Reshaping a nanobody's contacts with a DUF4468 domain protein from Roseivirga pacifica

The target is a DUF4468 domain-containing protein from the bacterium Roseivirga pacifica; the sequence used may be one domain of it.

Target sequence: MAQDFPQSQWYEGSVTLDDGKTKNGVIKYDLDANSIQIAINSKIETYHASQFYTFSIIMQEDKLKRDFYVLPFKNSAGYERPTIFELIAEGTKSLLAREYIATTTSSAGSYSGYSRYGYRYPYYNPSPMGNTTRRYLAFRLFLADDQGNVVALNSKKSDVIEELGNHQKELKRFVKHEKLKVDRVADMAKLVQYFNTLENL

The binder is a nanobody, a single antibody domain that reaches its target mainly through three loops, CDR1, CDR2 and CDR3. Residues are numbered sequentially along each chain, not by an antibody scheme.

Starting binder sequence: QVQLQESGGGLVQAGGSLRLSCAASGSIFSIYDVGWYRQAPGKQRELVAVIDDVGSYYADSVKGRFTISRDNAKNTVYLQMDSLRPEDTAVYYCNAASPGRRGGEYWGQGTQVTVSS

In silico complex, binder last:
């Protein structure tokens, strides 16, 4: 049975539907199903990504607001569909994420987690007795331009910097000076925020 | 490096069913788009179905007969083929492709499906 991942819980939040109306309630999101459920006055409504523009939730433990947007995204076979993305950093280039539950048969031997907004989840999730598999929270990262085009990022520094387009020398220097790791969401947020600062100069 | 291995092909009578499997040598199916392609003798390779992290998509010629599915815990993708026709006869290939501009693409070696009348 799944344990304590964000997608298994309900959070106070709101959704703005494709007709422009906003509903407030308690939201459970499911990125694999590309959908959300919202509970309003003991009734549960389900919305697929094709039915809304955005939703937001408030994390209970630190009151962090998390904002999600639906954008068209084309897969590697050329099929385009509305897709739920979490907004991590906004600007001329916006950093987006899609979380997923990853599996490993080995670990560093302690709790470990990638914090997105400076809080930590205990990503180590004890399985039922006799299961050696560990599940943890992982993130796919994406960039959106100011025209709404979304591209997926890989984990190579040179490819990430090249995808940002401008300011190649400044970006390389910043990554080296700040010792950023492009496989860390918080570090990628710093990099994209820096890029956007340079774009405004 | 990712290696893809197809299995489940064979000879089947028209109207029958087969289930193809594609197993990967790494935990890549949670971040790659995975597809099935087929190539009949003398024809170009064509897309049959693809699954990404939000949905499944099918060529018009197989809609309603084929179903693609994924088991990320087993790092395996399946193609359930029902109501098979002789024109479905082909070598079926598994493909894993990163949606990123500079991401990798991998192909299996293929599995033969033969549908007899």
């Amino acid at each position: 049975m799944a344990q304590d991942f964000p997608q298994s819980q309900w959070y106070e939040g709101s959704v703005t539907l494709d007709d422009g109306k906003t509903k407030n309630g308690v939201i459970k999101y499911d990125l694999d199903a590309n959908s959300i459920q919202i509970a309003i006055n003991s009734k549960i409504e389900t919305y697929h990504a094709s039915q809304f523009y955005t939703f937001s939730i408030i994390m209970q433990e630190d009151k962090l607001k998390r904002d999600f947007y639906v954008l068209p995204f084309k897969n590697s076979a050329g099929y385009e569909r509305p897709t739920i993305f979490e907004l991590i950093a906004e600007g001329t280039k916006s950093l987006l994420a899609r979380e997923y539950i990853a599996t490993t048969t080995s670990s560093a031997g302690s709790y470990s987690g990638y914090s997105r907004y400076g809080y930590r989840y205990p990503y180590y999730n004890p399985s039922p007795m006799g299961n050696t598999t560990r599940r943890y929270l992982a993130f796919r990262l994406f960039l959106a331009d100011d025209q709404g085009n979304v591209v997926a990022l890989n984990s190579k520094k040179s490819d990430v910097i090249e995808e940002l387009g401008n300011h190649q020398k400044e970006l390389k220097r910043f990554v080296k000076h700040e010792k950023l790791k492009v496989d860390r969401v918080a570090d990628m947020a710093k990099l994209v925020q820096y890029f956007n600062t340079l774009e405004n100069l | 490096q990712v290696q893809l291995q197809e299995s489940g092909g064979g000879l089947v009578q028209a109207g029958g069913s087969l289930r193809l499997s594609c197993a990967a040598s790494g935990s890549i199916f949670s971040i790659y788009d995975v597809g099935w392609y087929r190539q009949a003798p003398g024809k170009q390779r064509e897309l049959v179905a693809v699954i990404d992290d939000v949905g499944s998509y099918y060529a018009d010629s197989v809609k309603g007969r084929f179903t693609i599915s994924r088991d990320n815990a087993k790092n395996t993708v399946y193609l359930q083929m029902d109501s098979l026709r002789p024109e479905d006869t082909a070598v079926y290939y598994c493909n894993a492709a990163s949606p990123g501009r500079r991401g990798g693409e991998y192909w299996g070696q293929g599995t033969q499906v033969t549908v007899s009348s």

Both the structures and the effects on binding described here are computed, and no experiment has yet tested them.

In the starting model, all three loops touch the target. In CDR1, the binder's Ser30 and Ile31 lie against target Tyr100, and its Asp33 hydrogen-bonds to target Ser76. In CDR2, Asp52 hydrogen-bonds to target Asn75, Asp53 forms salt bridges with target Arg98 and Arg140, Val54 rests on target Asn34 and Arg81, and Tyr57 covers target Tyr79 and Arg81. In CDR3, Pro99 meets target Phe73, while Arg101 and Arg102 face an acidic helix carrying target Asp159, Glu162 and Glu163. The interface thus pairs binder acids with target arginines, and binder arginines with target acids.

1. The first design carries the mutation G100F, in CDR3 of the binder. Binding affinity following G100F turns out much lower in the prediction, so the parent sequence stays as it is. Gly100 has only marginal contact with target Ala152. The model does not place the Phe100 side chain with confidence, so its contacts cannot explain the drop. A large aromatic group may simply be hard to accommodate where glycine had none.

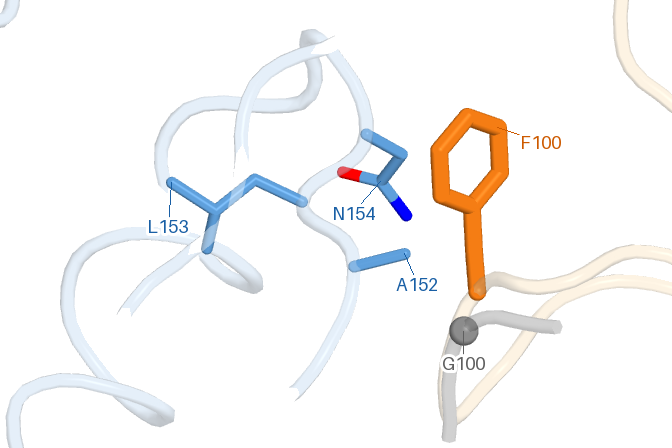
Close-up of G100F, with the old side chain in gray, the new one in orange and target residues Ala152, Leu153 and Asn154 in blue. Each close-up shows one of several predicted models, with close polar atoms joined by dashes; the discussion ignores those that don't recur across predictions.

2. The next design tests V54S, in CDR2. Binding of the binder after V54S is predicted to be much worse than that of the parent sequence, and the mutation is dropped. Val54 rests on target Asn34 and Arg81; Ser54 gives up that packing and keeps only a hydrogen bond from its backbone to Arg81. Elsewhere, binder Ile31 loses contact with target Arg140, and Arg102 loses its salt bridge with Glu163. The likely reason is that serine is too small and polar to replace valine's nonpolar surface.

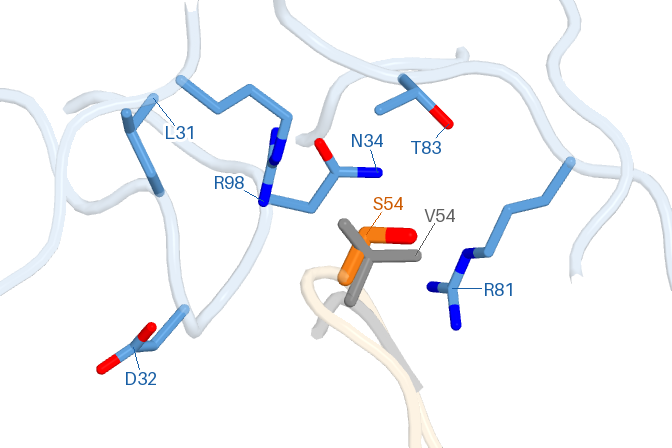
Close-up of V54S with target residues Leu31, Asp32, Asn34, Arg81, Thr83 and Arg98.

3. Y57M changes a CDR2 tyrosine. It is the Y57M variant whose binding to the target is assessed here, and that binding is predicted to be about on par with that of the parent sequence, which is retained. Tyr57 packs against target Tyr79 and Arg81 and hydrogen-bonds to Arg81. Met57 keeps both packing contacts but not the hydrogen bond, and binder Arg102 loses contacts with Glu162 and Glu163. Methionine is probably long enough to preserve most of what the tyrosine contributes.

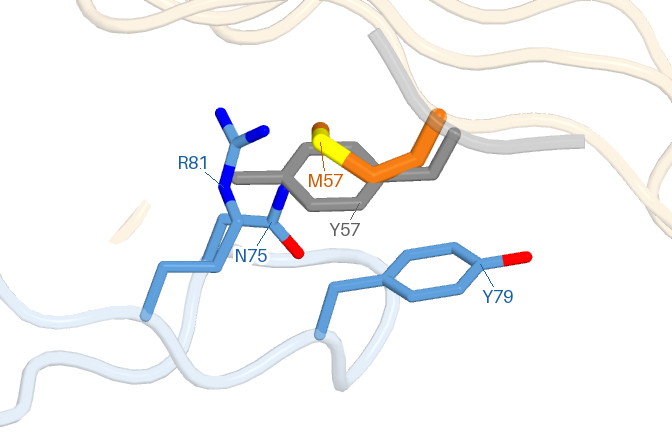
Close-up of Y57M with target residues Asn75, Tyr79 and Arg81.

4. V54I returns to CDR2 position 54. Binding affinity following V54I turns out higher in the prediction, and this design becomes the new parent sequence. Ile54 packs on the same target residues as Val54 did, Asn34 and Arg81, and binder Asp53 now also packs on target Arg140. Isoleucine is slightly larger than valine and equally nonpolar, so it may fill this contact more fully, although the list of neighbors at position 54 is unchanged.

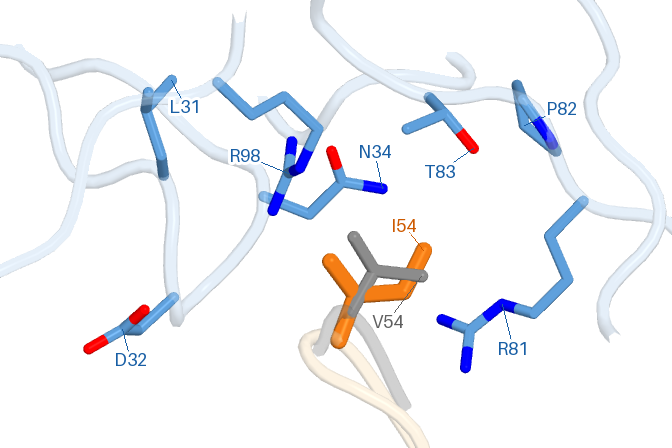
Close-up of V54I with target residues Leu31, Asp32, Asn34, Arg81, Pro82, Thr83 and Arg98.

5. With Ile54 in place, D52S alters another CDR2 residue. Binding of the binder after D52S is predicted to be much worse than that of the parent sequence, so Asp52 is kept. In the parent sequence, Asp52 packs on target Asn75 and hydrogen-bonds to it. The model gives no reliable placement for Ser52, so the loss of that contact cannot be read directly. Serine is shorter and lacks the negative charge, which probably matters beside a target surface rich in arginine.

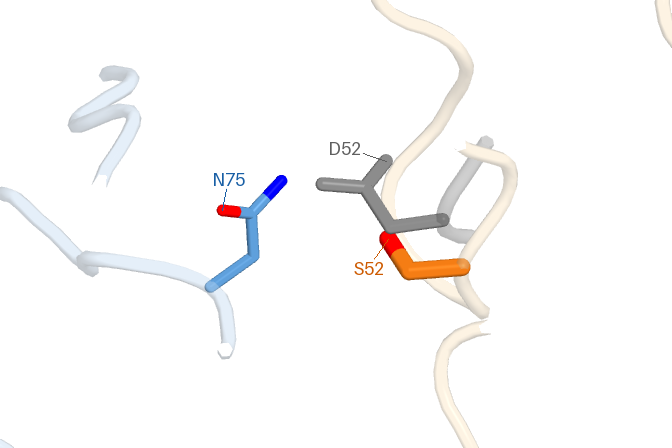
Close-up of D52S with target residue Asn75.

6. S30G removes the side chain at a CDR1 position. It is the S30G variant whose binding to the target is assessed here, and that binding is predicted to be about on par with that of the parent sequence; Ser30 stays. Ser30 packs on target Tyr100, and its backbone hydrogen-bonds to Arg140. Gly30 keeps only faint contact with both, and binder Asp53 no longer packs on Arg140. Binder Pro99, however, gains packing on target Asn75 and Ser76, which may compensate. So small a side chain as serine probably adds little here.

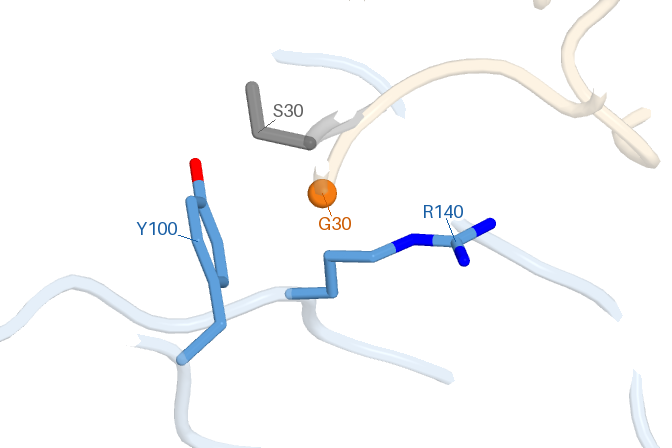
Close-up of S30G with target residues Tyr100 and Arg140.

7. D53H replaces an acidic CDR2 residue. Binding affinity following D53H turns out much lower in the prediction, and Asp53 is retained. Asp53 forms salt bridges with target Arg98 and Arg140. His53 touches more of the target, packing on Phe73, Arg98, Arg140 and Phe142, but both salt bridges are gone, and binder Ser30 loses its contact with Tyr100. The extra packing apparently does not make up for losing a negative charge between two arginines.

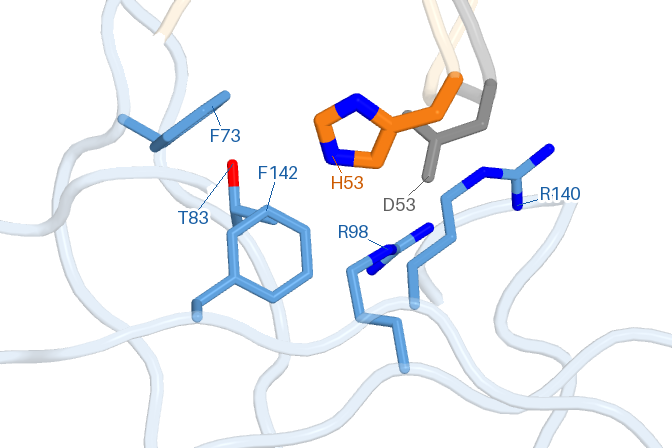
Close-up of D53H with target residues Phe73, Thr83, Arg98, Arg140 and Phe142.

8. S30Y places an aromatic residue at CDR1 position 30. Binding of the binder after S30Y is predicted to be better than that of the parent sequence, and Tyr30 is carried forward alongside Ile54. Ser30 packed only on target Tyr100; Tyr30 keeps that contact and the backbone hydrogen bond to Arg140, while adding packing and a hydrogen bond to target Asp32. Binder Ala97 and Pro99 also gain contacts with Ser76, though Asp53 gives up its salt bridge with Arg140. Tyrosine's size and its polar hydroxyl plausibly account for the added reach.

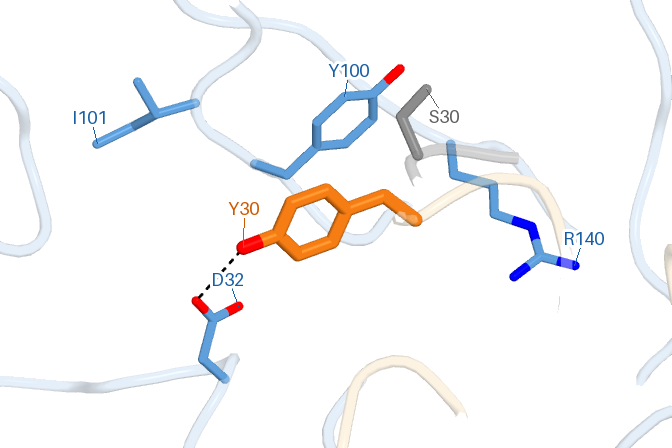
Close-up of S30Y with target residues Asp32, Tyr100, Ile101 and Arg140.

9. Y30I tests an aliphatic residue at the same CDR1 position. It is the Y30I variant whose binding to the target is assessed here, and that binding is predicted to be weaker than that of the parent sequence, so Tyr30 remains. Ile30 still packs on target Tyr100 but loses every contact with Asp32 and the backbone hydrogen bond to Arg140. Binder Asp53 regains its salt bridge with Arg140, evidently without full compensation. Isoleucine has no polar group to offer Asp32, which probably contributes to the loss.

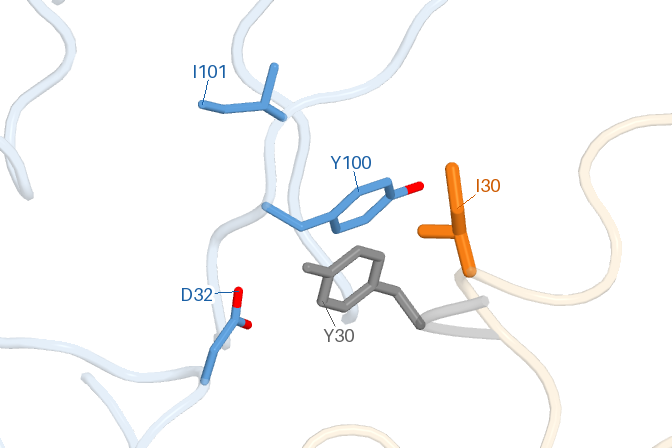
Close-up of Y30I with target residues Asp32, Tyr100 and Ile101.

10. Y30R puts a positive charge at CDR1 position 30. Binding affinity following Y30R turns out much lower in the prediction, and the parent sequence is unchanged. An arginine might be expected to pair with target Asp32, yet the model shows no such contact: Arg30 packs on Tyr100 and hydrogen-bonds to the backbone of Ile101. Binder Asp52 and Asp53 lose their salt bridges with target Arg81, and Tyr57 loses its hydrogen bond there. Added positive charge near target arginines may be part of the problem.

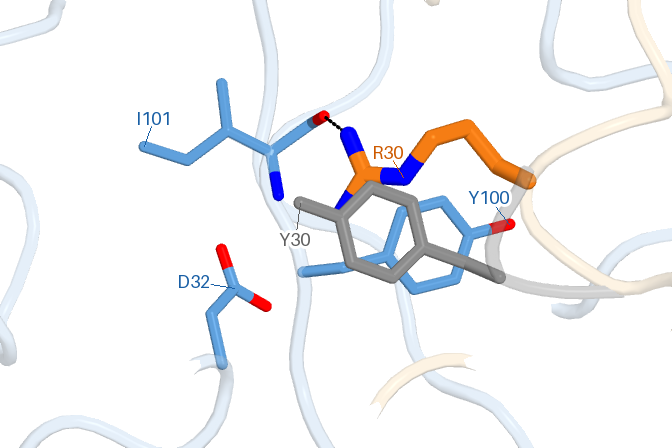
Close-up of Y30R with target residues Asp32, Tyr100 and Ile101.

11. S98F enlarges a CDR3 side chain. Binding of the binder after S98F is predicted to be about on par with that of the parent sequence, which is kept. Ser98 only grazes target Ser76 and Arg140, whereas Phe98 packs on Ala152, Leu153 and Asn154. Against this, binder Asp52 and Asp53 lose their salt bridges with Arg81, though Asp53 gains one with Arg140. The new aromatic packing is probably offset by the contacts lost elsewhere.

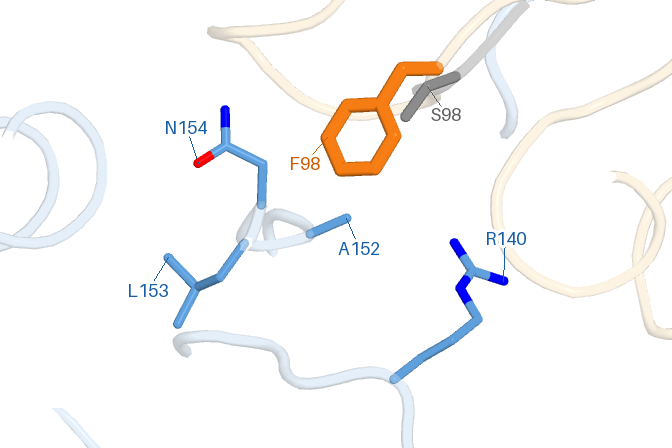
Close-up of S98F with target residues Arg140, Ala152, Leu153 and Asn154.

12. I54N places a polar amide at CDR2 position 54. It is the I54N variant whose binding to the target is assessed here, and that binding is predicted to be much weaker than that of the parent sequence; Ile54 stays. Asn54 leaves target Asn34 and Arg81 and instead packs on and hydrogen-bonds to Thr83. The whole binder shifts on the target, and both Asp52 and Asp53 lose their salt bridges with Arg81. As with serine here, a polar side chain seems a poor substitute for nonpolar packing.

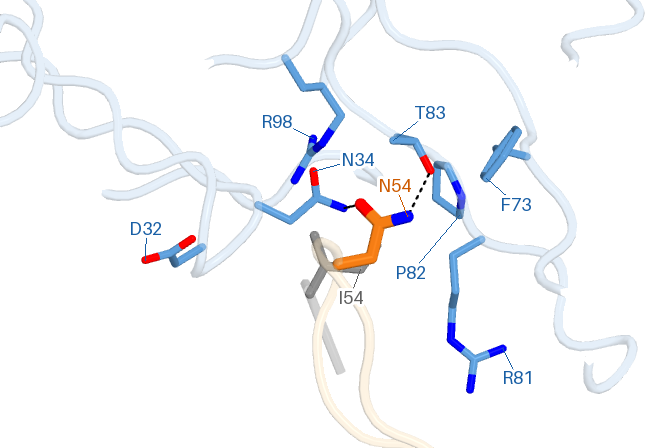
Close-up of I54N with target residues Asp32, Asn34, Phe73, Arg81, Pro82, Thr83 and Arg98.

13. Y57S shortens the CDR2 tyrosine at position 57. Binding affinity following Y57S turns out lower in the prediction, and Tyr57 is retained. Ser57 still packs on target Tyr79 but loses both the packing and the hydrogen bond to Arg81. Binder Arg102 also loses its salt bridge with Asp159. Methionine, which kept the Arg81 packing, held its ground here, so side-chain length probably matters more than the hydrogen bond.

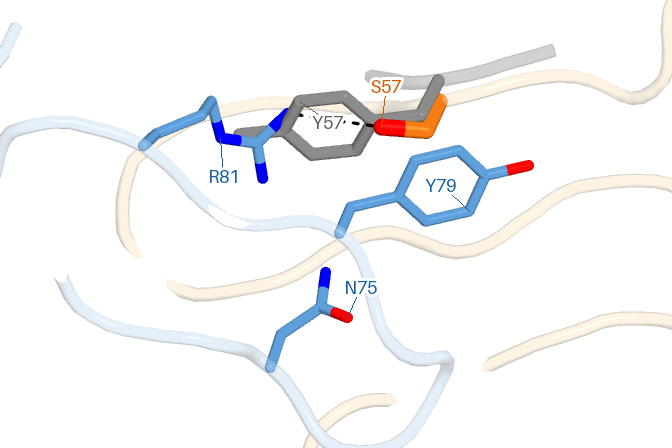
Close-up of Y57S with target residues Asn75, Tyr79 and Arg81.

14. I31R introduces a charge in CDR1. Binding of the binder after I31R is predicted to be about on par with that of the parent sequence, which is kept. Ile31 has only slight contact with target Tyr100 and Arg140 in this parent, and Arg31 has no more than slight contact with Arg140. Binder Asp53 loses its salt bridge with Arg81, while Arg102 gains packing on Glu162. A side chain this loosely engaged probably has little influence.

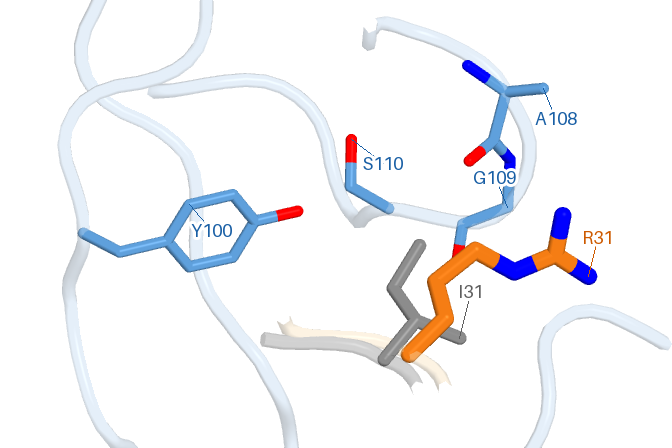
Close-up of I31R with target residues Tyr100, Ala108, Gly109 and Ser110.

15. Y58L changes a tyrosine near the end of CDR2. It is the Y58L variant whose binding to the target is assessed here, and that binding is predicted to be weaker than that of the parent sequence, so Tyr58 stays. The backbone of Tyr58 hydrogen-bonds to target Tyr79; Leu58 barely reaches that residue. The backbone of binder Ala97 also loses its hydrogen bond to Ser76. Since the lost bonds come from the backbone, side-chain chemistry alone does not clearly explain the result.

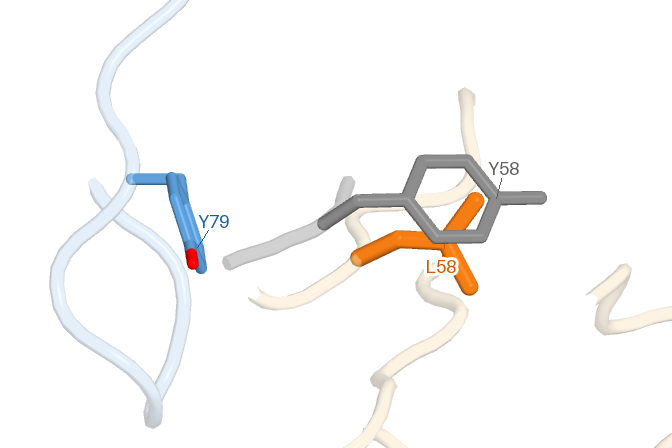
Close-up of Y58L with target residue Tyr79.

The best design overall is the parent sequence that stands after Y58L, which differs from the starting binder by S30Y/V54I. Its predicted binding is far better than that of the start.

Final binder sequence: QVQLQESGGGLVQAGGSLRLSCAASGSIFYIYDVGWYRQAPGKQRELVAVIDDIGSYYADSVKGRFTISRDNAKNTVYLQMDSLRPEDTAVYYCNAASPGRRGGEYWGQGTQVTVSS

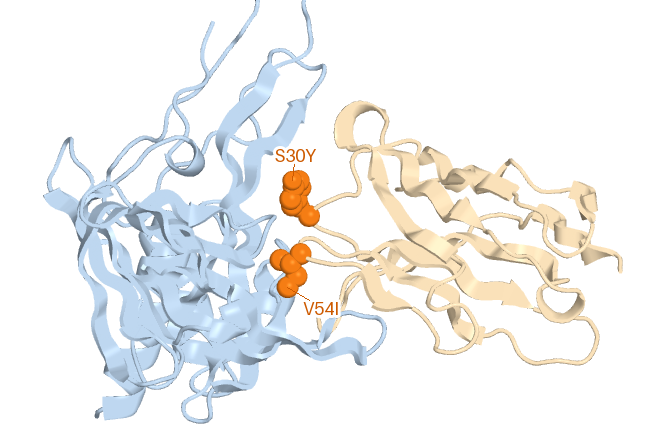
The whole final complex, with the target in pale blue, the binder in pale orange and the side chains that differ from the start as orange spheres.

What this target wants from a binder, as far as these predictions go, is negative charge against its arginines, set among well-fitted packing contacts. The predictions favor aspartate at binder positions 52 and 53, near target Asn75, Arg81 and Arg98; serine at 52 and histidine at 53 both cost a great deal. At position 54 they favor a branched, nonpolar side chain over Asn34 and Arg81, isoleucine ahead of valine, and disfavor the polar serine and asparagine. At position 57 they favor a side chain long enough to pack on Arg81, whether tyrosine or methionine, over serine.

At position 30, tyrosine is favored, since it alone of the residues tried reaches Asp32 while still packing on Tyr100; isoleucine falls short, and arginine does so badly. Tyr58 is also worth keeping, though the reason is less clear. Position 31 appears tolerant, and phenylalanine at 98 brings new contacts without a predicted gain, whereas phenylalanine at 100 is best avoided. Binder Asp33, Pro99, Arg101 and Arg102 also line the final interface, the two arginines facing the acidic helix, but none of them was varied, so their importance remains an inference from the contacts alone.